Biochemist: The target is a cyclophilin-like domain-containing protein from Oscillospiraceae, and the binder is a nanobody. Both chains are numbered sequentially as shown.
Target sequence: MQTIEIIASGQTFTAALNGSKAAQALAAKLPLTITMQELHGNEKYHYFSDTLPADAQRVGTIRAGDLMLYGSDCLVLFYQTFSTAHTYTPLGSITDPSGLAEALGSDRVQVTFRAAEG
Starting nanobody, our first template: QVQLVESGGGLVQPGGSLRLSCAASGFTLRRYLVGWFRQDPGKEREFVAALEPDSDDAAYADSVKGRFTISRDNAKNTLYLQMNNPKPEDTAVYYCARPKGIPLGYSPSDFDYWGQGTQVTVSS

Predicted complex (target, then binder):
Amino acid sequence: MQTIEIIASGQTFTAALNGSKAAQALAAKLPLTITMQELHGNEKYHYFSDTLPADAQRVGTIRAGDLMLYGSDCLVLFYQTFSTAHTYTPLGSITDPSGLAEALGSDRVQVTFRAAEG
Amino acid sequence: QVQLVESGGGLVQPGGSLRLSCAASGFTLRRYLVGWFRQDPGKEREFVAALEPDSDDAAYADSVKGRFTISRDNAKNTLYLQMNNPKPEDTAVYYCARPKGIPLGYSPSDFDYWGQGTQVTVSS
Repeated sequence: MQTIEIIASGQTFTAALNGSKAAQALAAKLPLTITMQELHGNEKYHYFSDTLPADAQRVGTIRAGDLMLYGSDCLVLFYQTFSTAHTYTPLGSITDPSGLAEALGSDRVQVTFRAAEG
Repeated sequence: QVQLVESGGGLVQPGGSLRLSCAASGFTLRRYLVGWFRQDPGKEREFVAALEPDSDDAAYADSVKGRFTISRDNAKNTLYLQMNNPKPEDTAVYYCARPKGIPLGYSPSDFDYWGQGTQVTVSS
């Protein structure tokens, strides 16, 4: 629905947010620059101090570039494709995740989320 | 600081019931995946049950499905394991545990914070 930019290590990735209430709440926080923590070699995460309106569901397969909310306050950006039994609220995804894993790296990373220029 | 304290273990007869409690402090229980594990002497800890954050969605080991129920009381910041129809094979030390973030799976290595455990003995 809404197009945003995700910026890490000088590289810009275009993402599409879905129309969910959680995605709208994330969009209301933009522009957002956060330090995301590394987890398991496949995702970066950040806990907000407040909650977003979660609607968690079993997603089955995570795809590289997926943006999800875990619980009600944990933003997760995935950079690998894998199967999961966990529940998430889907927020959107990066349209072309080529180079995302390299831009995010293997450790914590500063990531900027902003609305696309319009 | 994150702390988990199990209680409620003891001796129970087959076919009876027992409820374990895990009091959490230093974090809000409902915001994290939390679970129960158990360990026989001389063996690795094994997964029993877990609750997803902000959800009633639970996962169970096949060996306890239909007999054990995991739940939480958000007001008391406490996790529970209701053990119905326990079998001698359920005899173990039971631990509650929480990862730092999102665990990859339900193996013990995916969890970072552990309680000290509570012994459950099912008489044979």
All the structures here are computed, and each effect is judged by a structure prediction model's interface score, not by a measurement. The first trial is R30->G, in CDR1. R30 has no steady contact with the target. What does removing its side chain do?

Structural biologist: It is predicted to leave binding about the same, so the template keeps R30. G30 makes no steady contact either. Nearby, the binder's R31 loses its H-bond to the target's S72, while D54 packs against G71 and S72. Probably the side chain at 30 matters little because it points at nothing on the target.

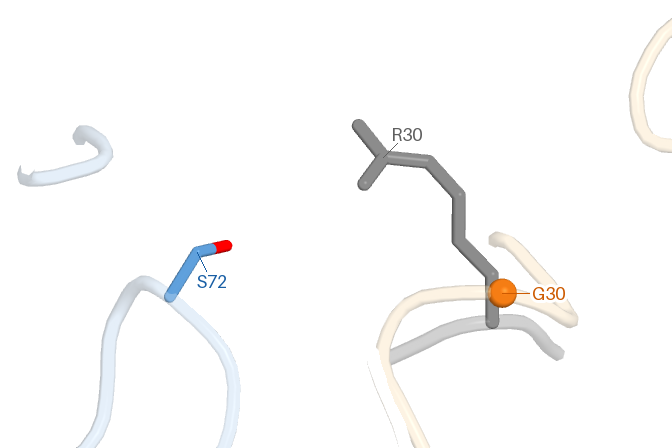
R30->G in close-up, with the old side chain in gray, the new one in orange and the target's S72 in blue. Dashes in these pictures mark polar contacts in a single prediction; some don't hold up in repeat predictions, and the text doesn't count them.

Biochemist: Next is D54->R, in CDR2. D54 H-bonds to S72 in a target loop, through both that residue's side chain and its backbone. Can arginine, longer and oppositely charged, take over?

Structural biologist: This change is inferior by the score, and D54 stays. R54 has no reliably predicted position, so no new contact can be credited to it. A likely reason is that the small, acidic side chain suits S72, and a bulky, positive one cannot replace its H-bonds.

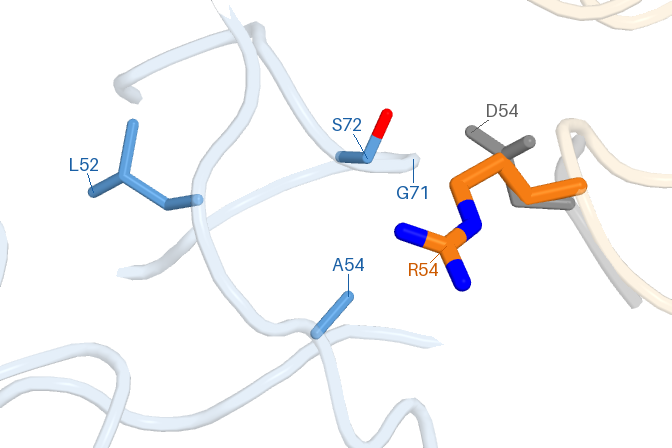
D54->R in close-up, with the target's L52, A54, G71 and S72.

Biochemist: Also in CDR2, D57 forms a salt bridge with the target's R58 and packs against T87. The trial is D57->F, which gives up the charge for an aromatic ring.

Structural biologist: It comes out ahead in the prediction, so F57 enters the template. The ring packs against Q57, R58 and T87 of the target. R31 loses its H-bond to S72 and I102 its contact with H86, so the gain isn't free. My inference is that the broad ring covers more of these loops than aspartate does, which makes up for the lost salt bridge.

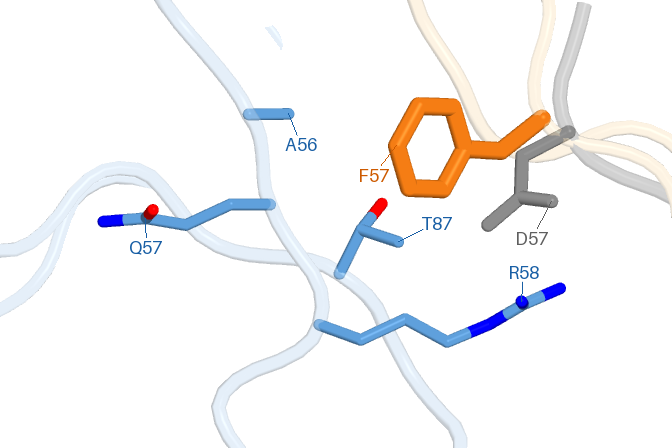
D57->F in close-up, with the target's A56, Q57, R58 and T87.

Biochemist: Now CDR3. I102 sits against L39 and Y70, on the target's strands, and its backbone H-bonds to H40. The change is I102->P.

Structural biologist: The prediction puts it level with the template, so I102 stays. P102 packs against L39, Y45, Y70 and C74 but loses the backbone H-bond to H40. One plausible reading is that the added nonpolar contact and the lost H-bond roughly cancel.

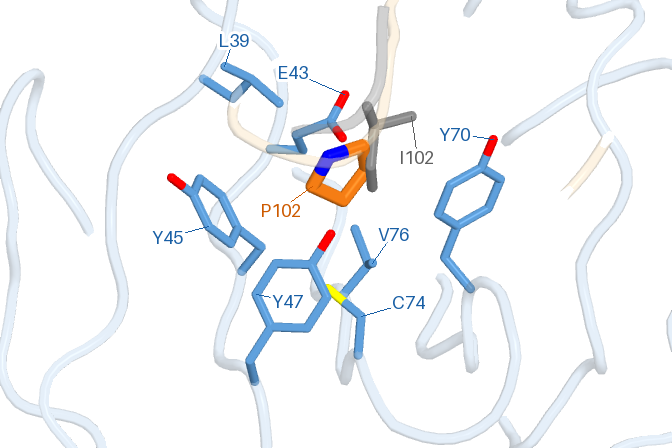
I102->P in close-up, with the target's L39, E43, Y45, Y47, Y70, C74 and V76.

Biochemist: One residue along, P103 packs against the target's H86, and its backbone H-bonds to the same residue. What happens with P103->D?

Structural biologist: This one is predicted to weaken binding, and P103 remains. On paper D103 looks well connected: it keeps the backbone H-bond to H86, adds an H-bond to Y88 and packs against Y70, H86 and Y88. But it also places a negative charge close to the target's E43, and that repulsion may be what outweighs the new contacts.

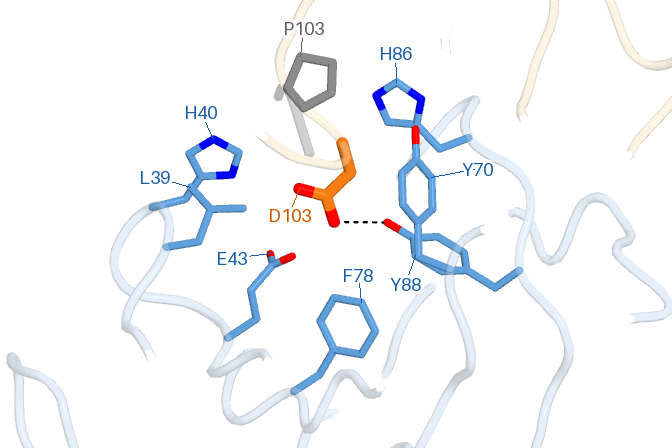
P103->D in close-up, with the target's L39, H40, E43, Y70, F78, H86 and Y88.

Biochemist: The same position again, this time with a nonpolar side chain: P103->V.

Structural biologist: By the score it is far superior, and V103 joins F57 in the template. Its backbone still H-bonds to H86, though the side chain no longer packs there. Next to it, I102 now packs against Y45, and its backbone H-bond moves from H40 to Y47. Valine avoids the charge that aspartate brings near E43, but that doesn't set it apart from proline. The contacts alone don't explain so large a gain.

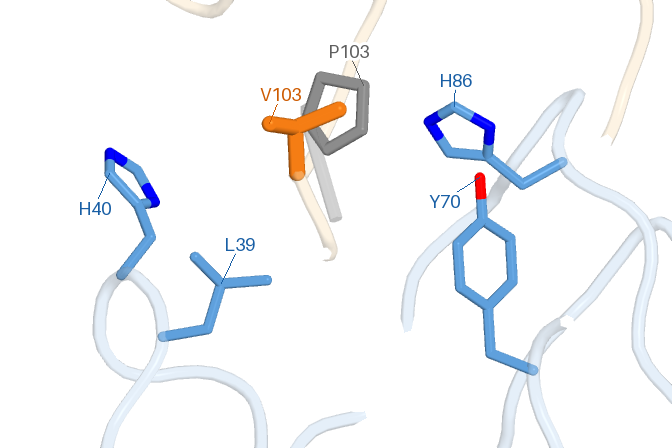
P103->V in close-up, with the target's L39, H40, Y70 and H86.

Biochemist: L104, also in CDR3, packs against the target's H40, and its backbone H-bonds to H86. The trial is L104->Y.

Structural biologist: The change is computed to be favorable, and Y104 is carried forward. It keeps both of leucine's contacts and also packs against N42 and F82. The binder's Y106 gains an H-bond to H86 as well. The larger aromatic side chain probably helps by reaching more of the surface around H40.

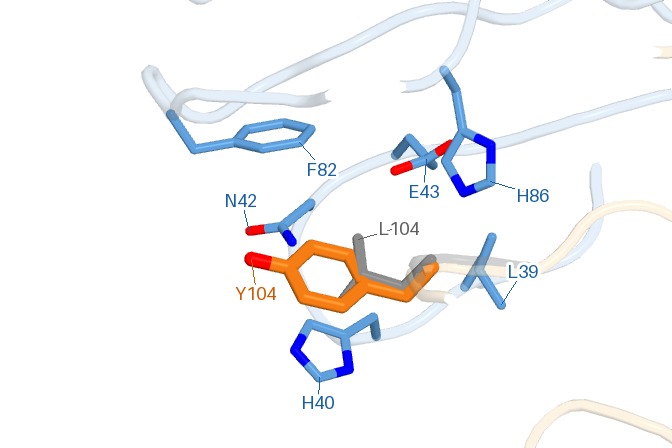
L104->Y in close-up, with the target's L39, H40, N42, E43, F82 and H86.

Biochemist: Back to I102, which in this template packs against L39, Y45, Y70 and C74, with its backbone H-bonded to Y47. I102->V trims the side chain by a single carbon.

Structural biologist: It falls far behind in the prediction, and I102 stays. V102 shows the same listed contacts as isoleucine, so they don't account for the drop. The one visible loss is next door, where V103 no longer H-bonds to H86. Valine may fill the pocket less well, but proline came out level here in an earlier template, so size can't be the whole story.

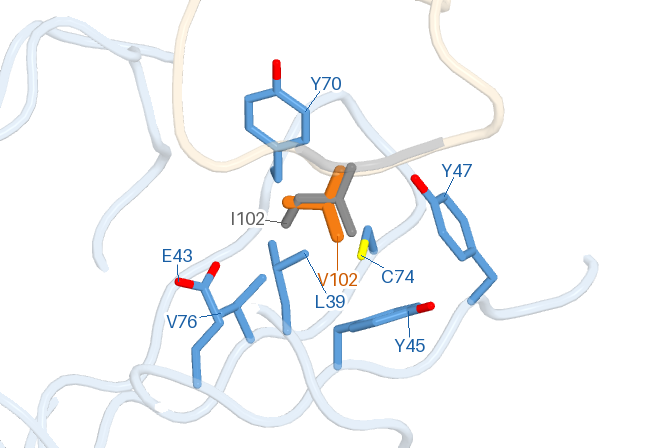
I102->V in close-up, with the target's L39, E43, Y45, Y47, Y70, C74 and V76.

Biochemist: In CDR2, E52 H-bonds to the side chain of H86 and the backbone of T87, and it packs against both. The change is E52->K, which reverses the charge.

Structural biologist: It is predicted to weaken binding by a large margin, so E52 stays. The model gives K52 no dependable position. Lysine can't accept H-bonds through its charged group as glutamate can, which probably costs the links to H86 and T87.

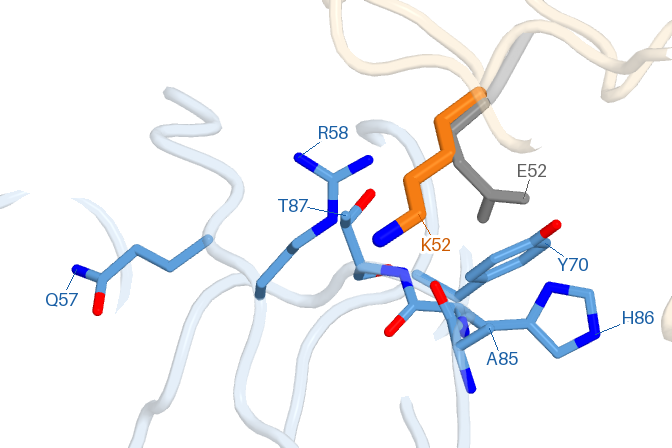
E52->K in close-up, with the variant laid onto the earlier design's pose and the target's Q57, R58, Y70, A85, H86 and T87 drawn.

Biochemist: P53, beside it, packs against the target's Y70 and G71. What does a small polar side chain do there, in P53->N?

Structural biologist: It is far inferior by the score, and the template keeps P53. N53 has only slight contact with Y70, G71 and T87. D54 also loses its side-chain H-bond to S72, and V103 its backbone H-bond to H86. Polar asparagine is probably a poorer partner than proline for the face of Y70.

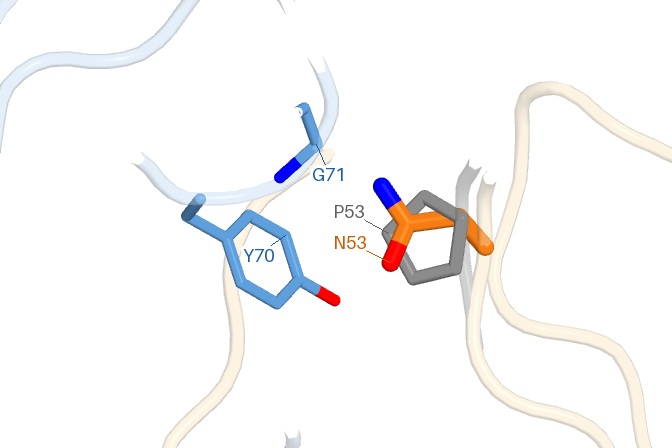
P53->N in close-up, with the target's Y70 and G71.

Biochemist: G105, in CDR3, makes only slight contact with H86. G105->Y would put a large aromatic side chain there.

Structural biologist: The score hardly moves, so G105 stays. Y105 packs against H40 and H-bonds to it, and E52 and Y104 pick up H-bonds to Y70 and N42. Against that, I102 loses its contact with C74, and Y106 its contact with A85. The gains and losses may simply offset each other.

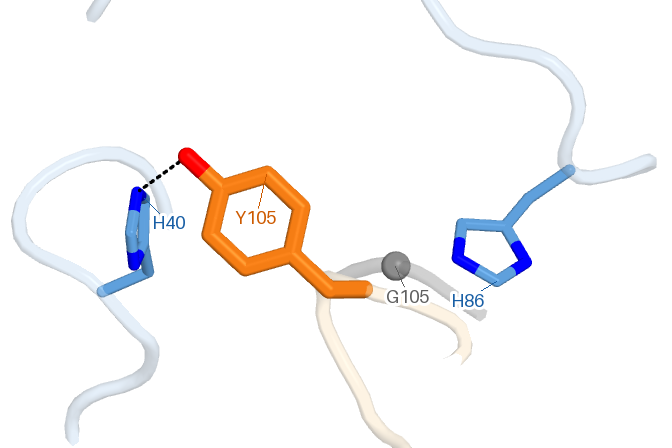
G105->Y in close-up, with the target's H40 and H86.

Biochemist: P53 again, now swapped for a larger nonpolar residue: P53->L. The proline's contacts are still Y70 and G71.

Structural biologist: This is computed to be strongly unfavorable, and P53 stays. L53 still packs against Y70 and G71, so being nonpolar isn't enough. E52 loses its H-bond to the backbone of T87. Proline's rigidity may help to hold this loop in shape, which neither leucine nor asparagine would do.

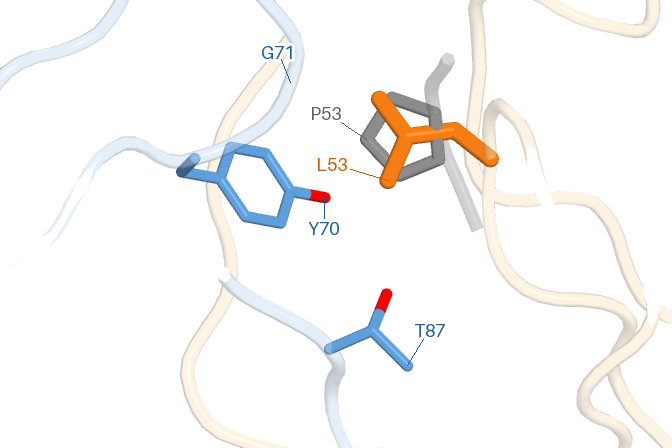
P53->L in close-up, with the target's Y70, G71 and T87.

Biochemist: Y106, in CDR3, packs against the target's A85 and H86 and H-bonds to H86. The trial is Y106->R.

Structural biologist: It comes out far behind in the prediction, so Y106 is kept. R106 has no well-defined position in the model. Arginine is long and polar but lacks tyrosine's aromatic ring, and that ring is probably what suits A85 and H86.

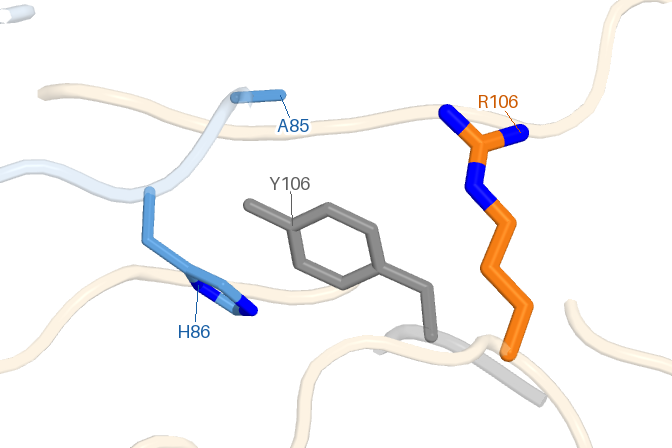
Y106->R in close-up, with the target's A85 and H86.

Biochemist: Y104 packs against H40, N42 and F82, with a backbone H-bond to H86. Y104->P tests a compact ring in its place.

Structural biologist: The change is predicted to weaken binding greatly, and Y104 stays. P104 keeps the contact with H40 and the backbone H-bond, but loses N42 and F82. Y106 also gives up its H-bond to H86. Proline is probably too small to reach what tyrosine reaches.

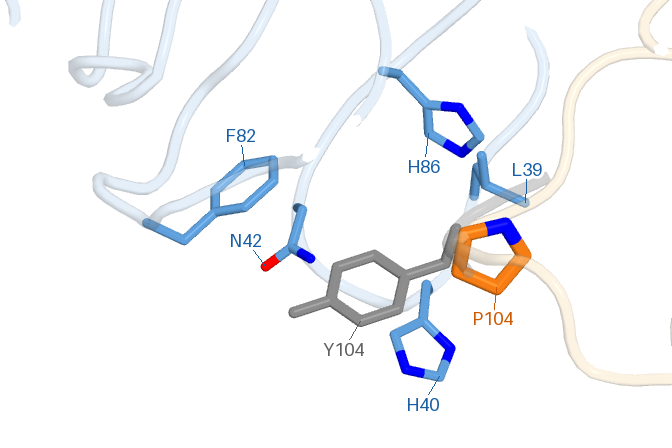
Y104->P in close-up, with the target's L39, H40, N42, F82 and H86.

Biochemist: And E52 once more, with its H-bonds to H86 and to the backbone of T87. E52->N is shorter and uncharged, but still polar.

Structural biologist: It is inferior by the score, though the drop is smaller than lysine's, and E52 stays. N52 only packs against T87, and both H-bonds are gone. Asparagine is probably too short to make them.

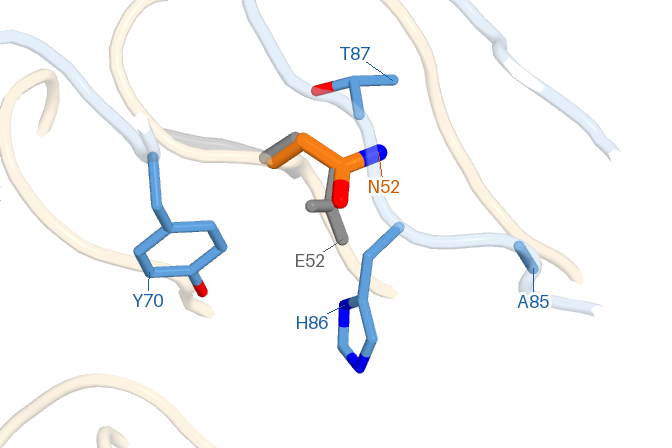
E52->N in close-up, with the target's Y70, A85, H86 and T87.

Biochemist: So which design stands as the overall best?

Structural biologist: The template with three changes, D57->F, P103->V and L104->Y, which is predicted to bind far more strongly than the starting nanobody.
Best design: QVQLVESGGGLVQPGGSLRLSCAASGFTLRRYLVGWFRQDPGKEREFVAALEPDSDFAAYADSVKGRFTISRDNAKNTLYLQMNNPKPEDTAVYYCARPKGIVYGYSPSDFDYWGQGTQVTVSS

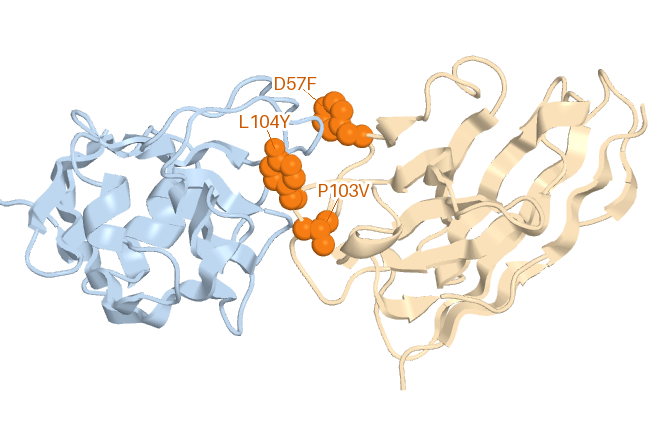
The whole final complex, with the target in pale blue, the binder in pale orange and the side chains that differ from the start as orange spheres.

Biochemist: What does this target want from a binder, then?

Structural biologist: The predictions favor a CDR2 with an acidic side chain at 52, long enough to H-bond with H86 and T87, then proline at 53 against Y70 and G71, and aspartate at 54 for S72. At 57 they favor a broad aromatic over the salt bridge to R58. In CDR3, they favor isoleucine at 102 among the target's L39, Y45, Y70 and C74, uncharged valine at 103, and tyrosines at 104 and 106 around H40, F82, A85 and H86. R31 pairs with S72 and D73, but no trial changes it.

Biochemist: And what should be avoided?

Structural biologist: Positive charge at 52, 54 or 106, and negative charge at 103, near E43. Positions 30 and 105 offer little, judging by one change at each. Contact lists also have limits: L53 and V102 keep their direct contacts and still score far worse, and the large gain from V103 isn't explained by its own. Whether any of these designs really binds remains unknown.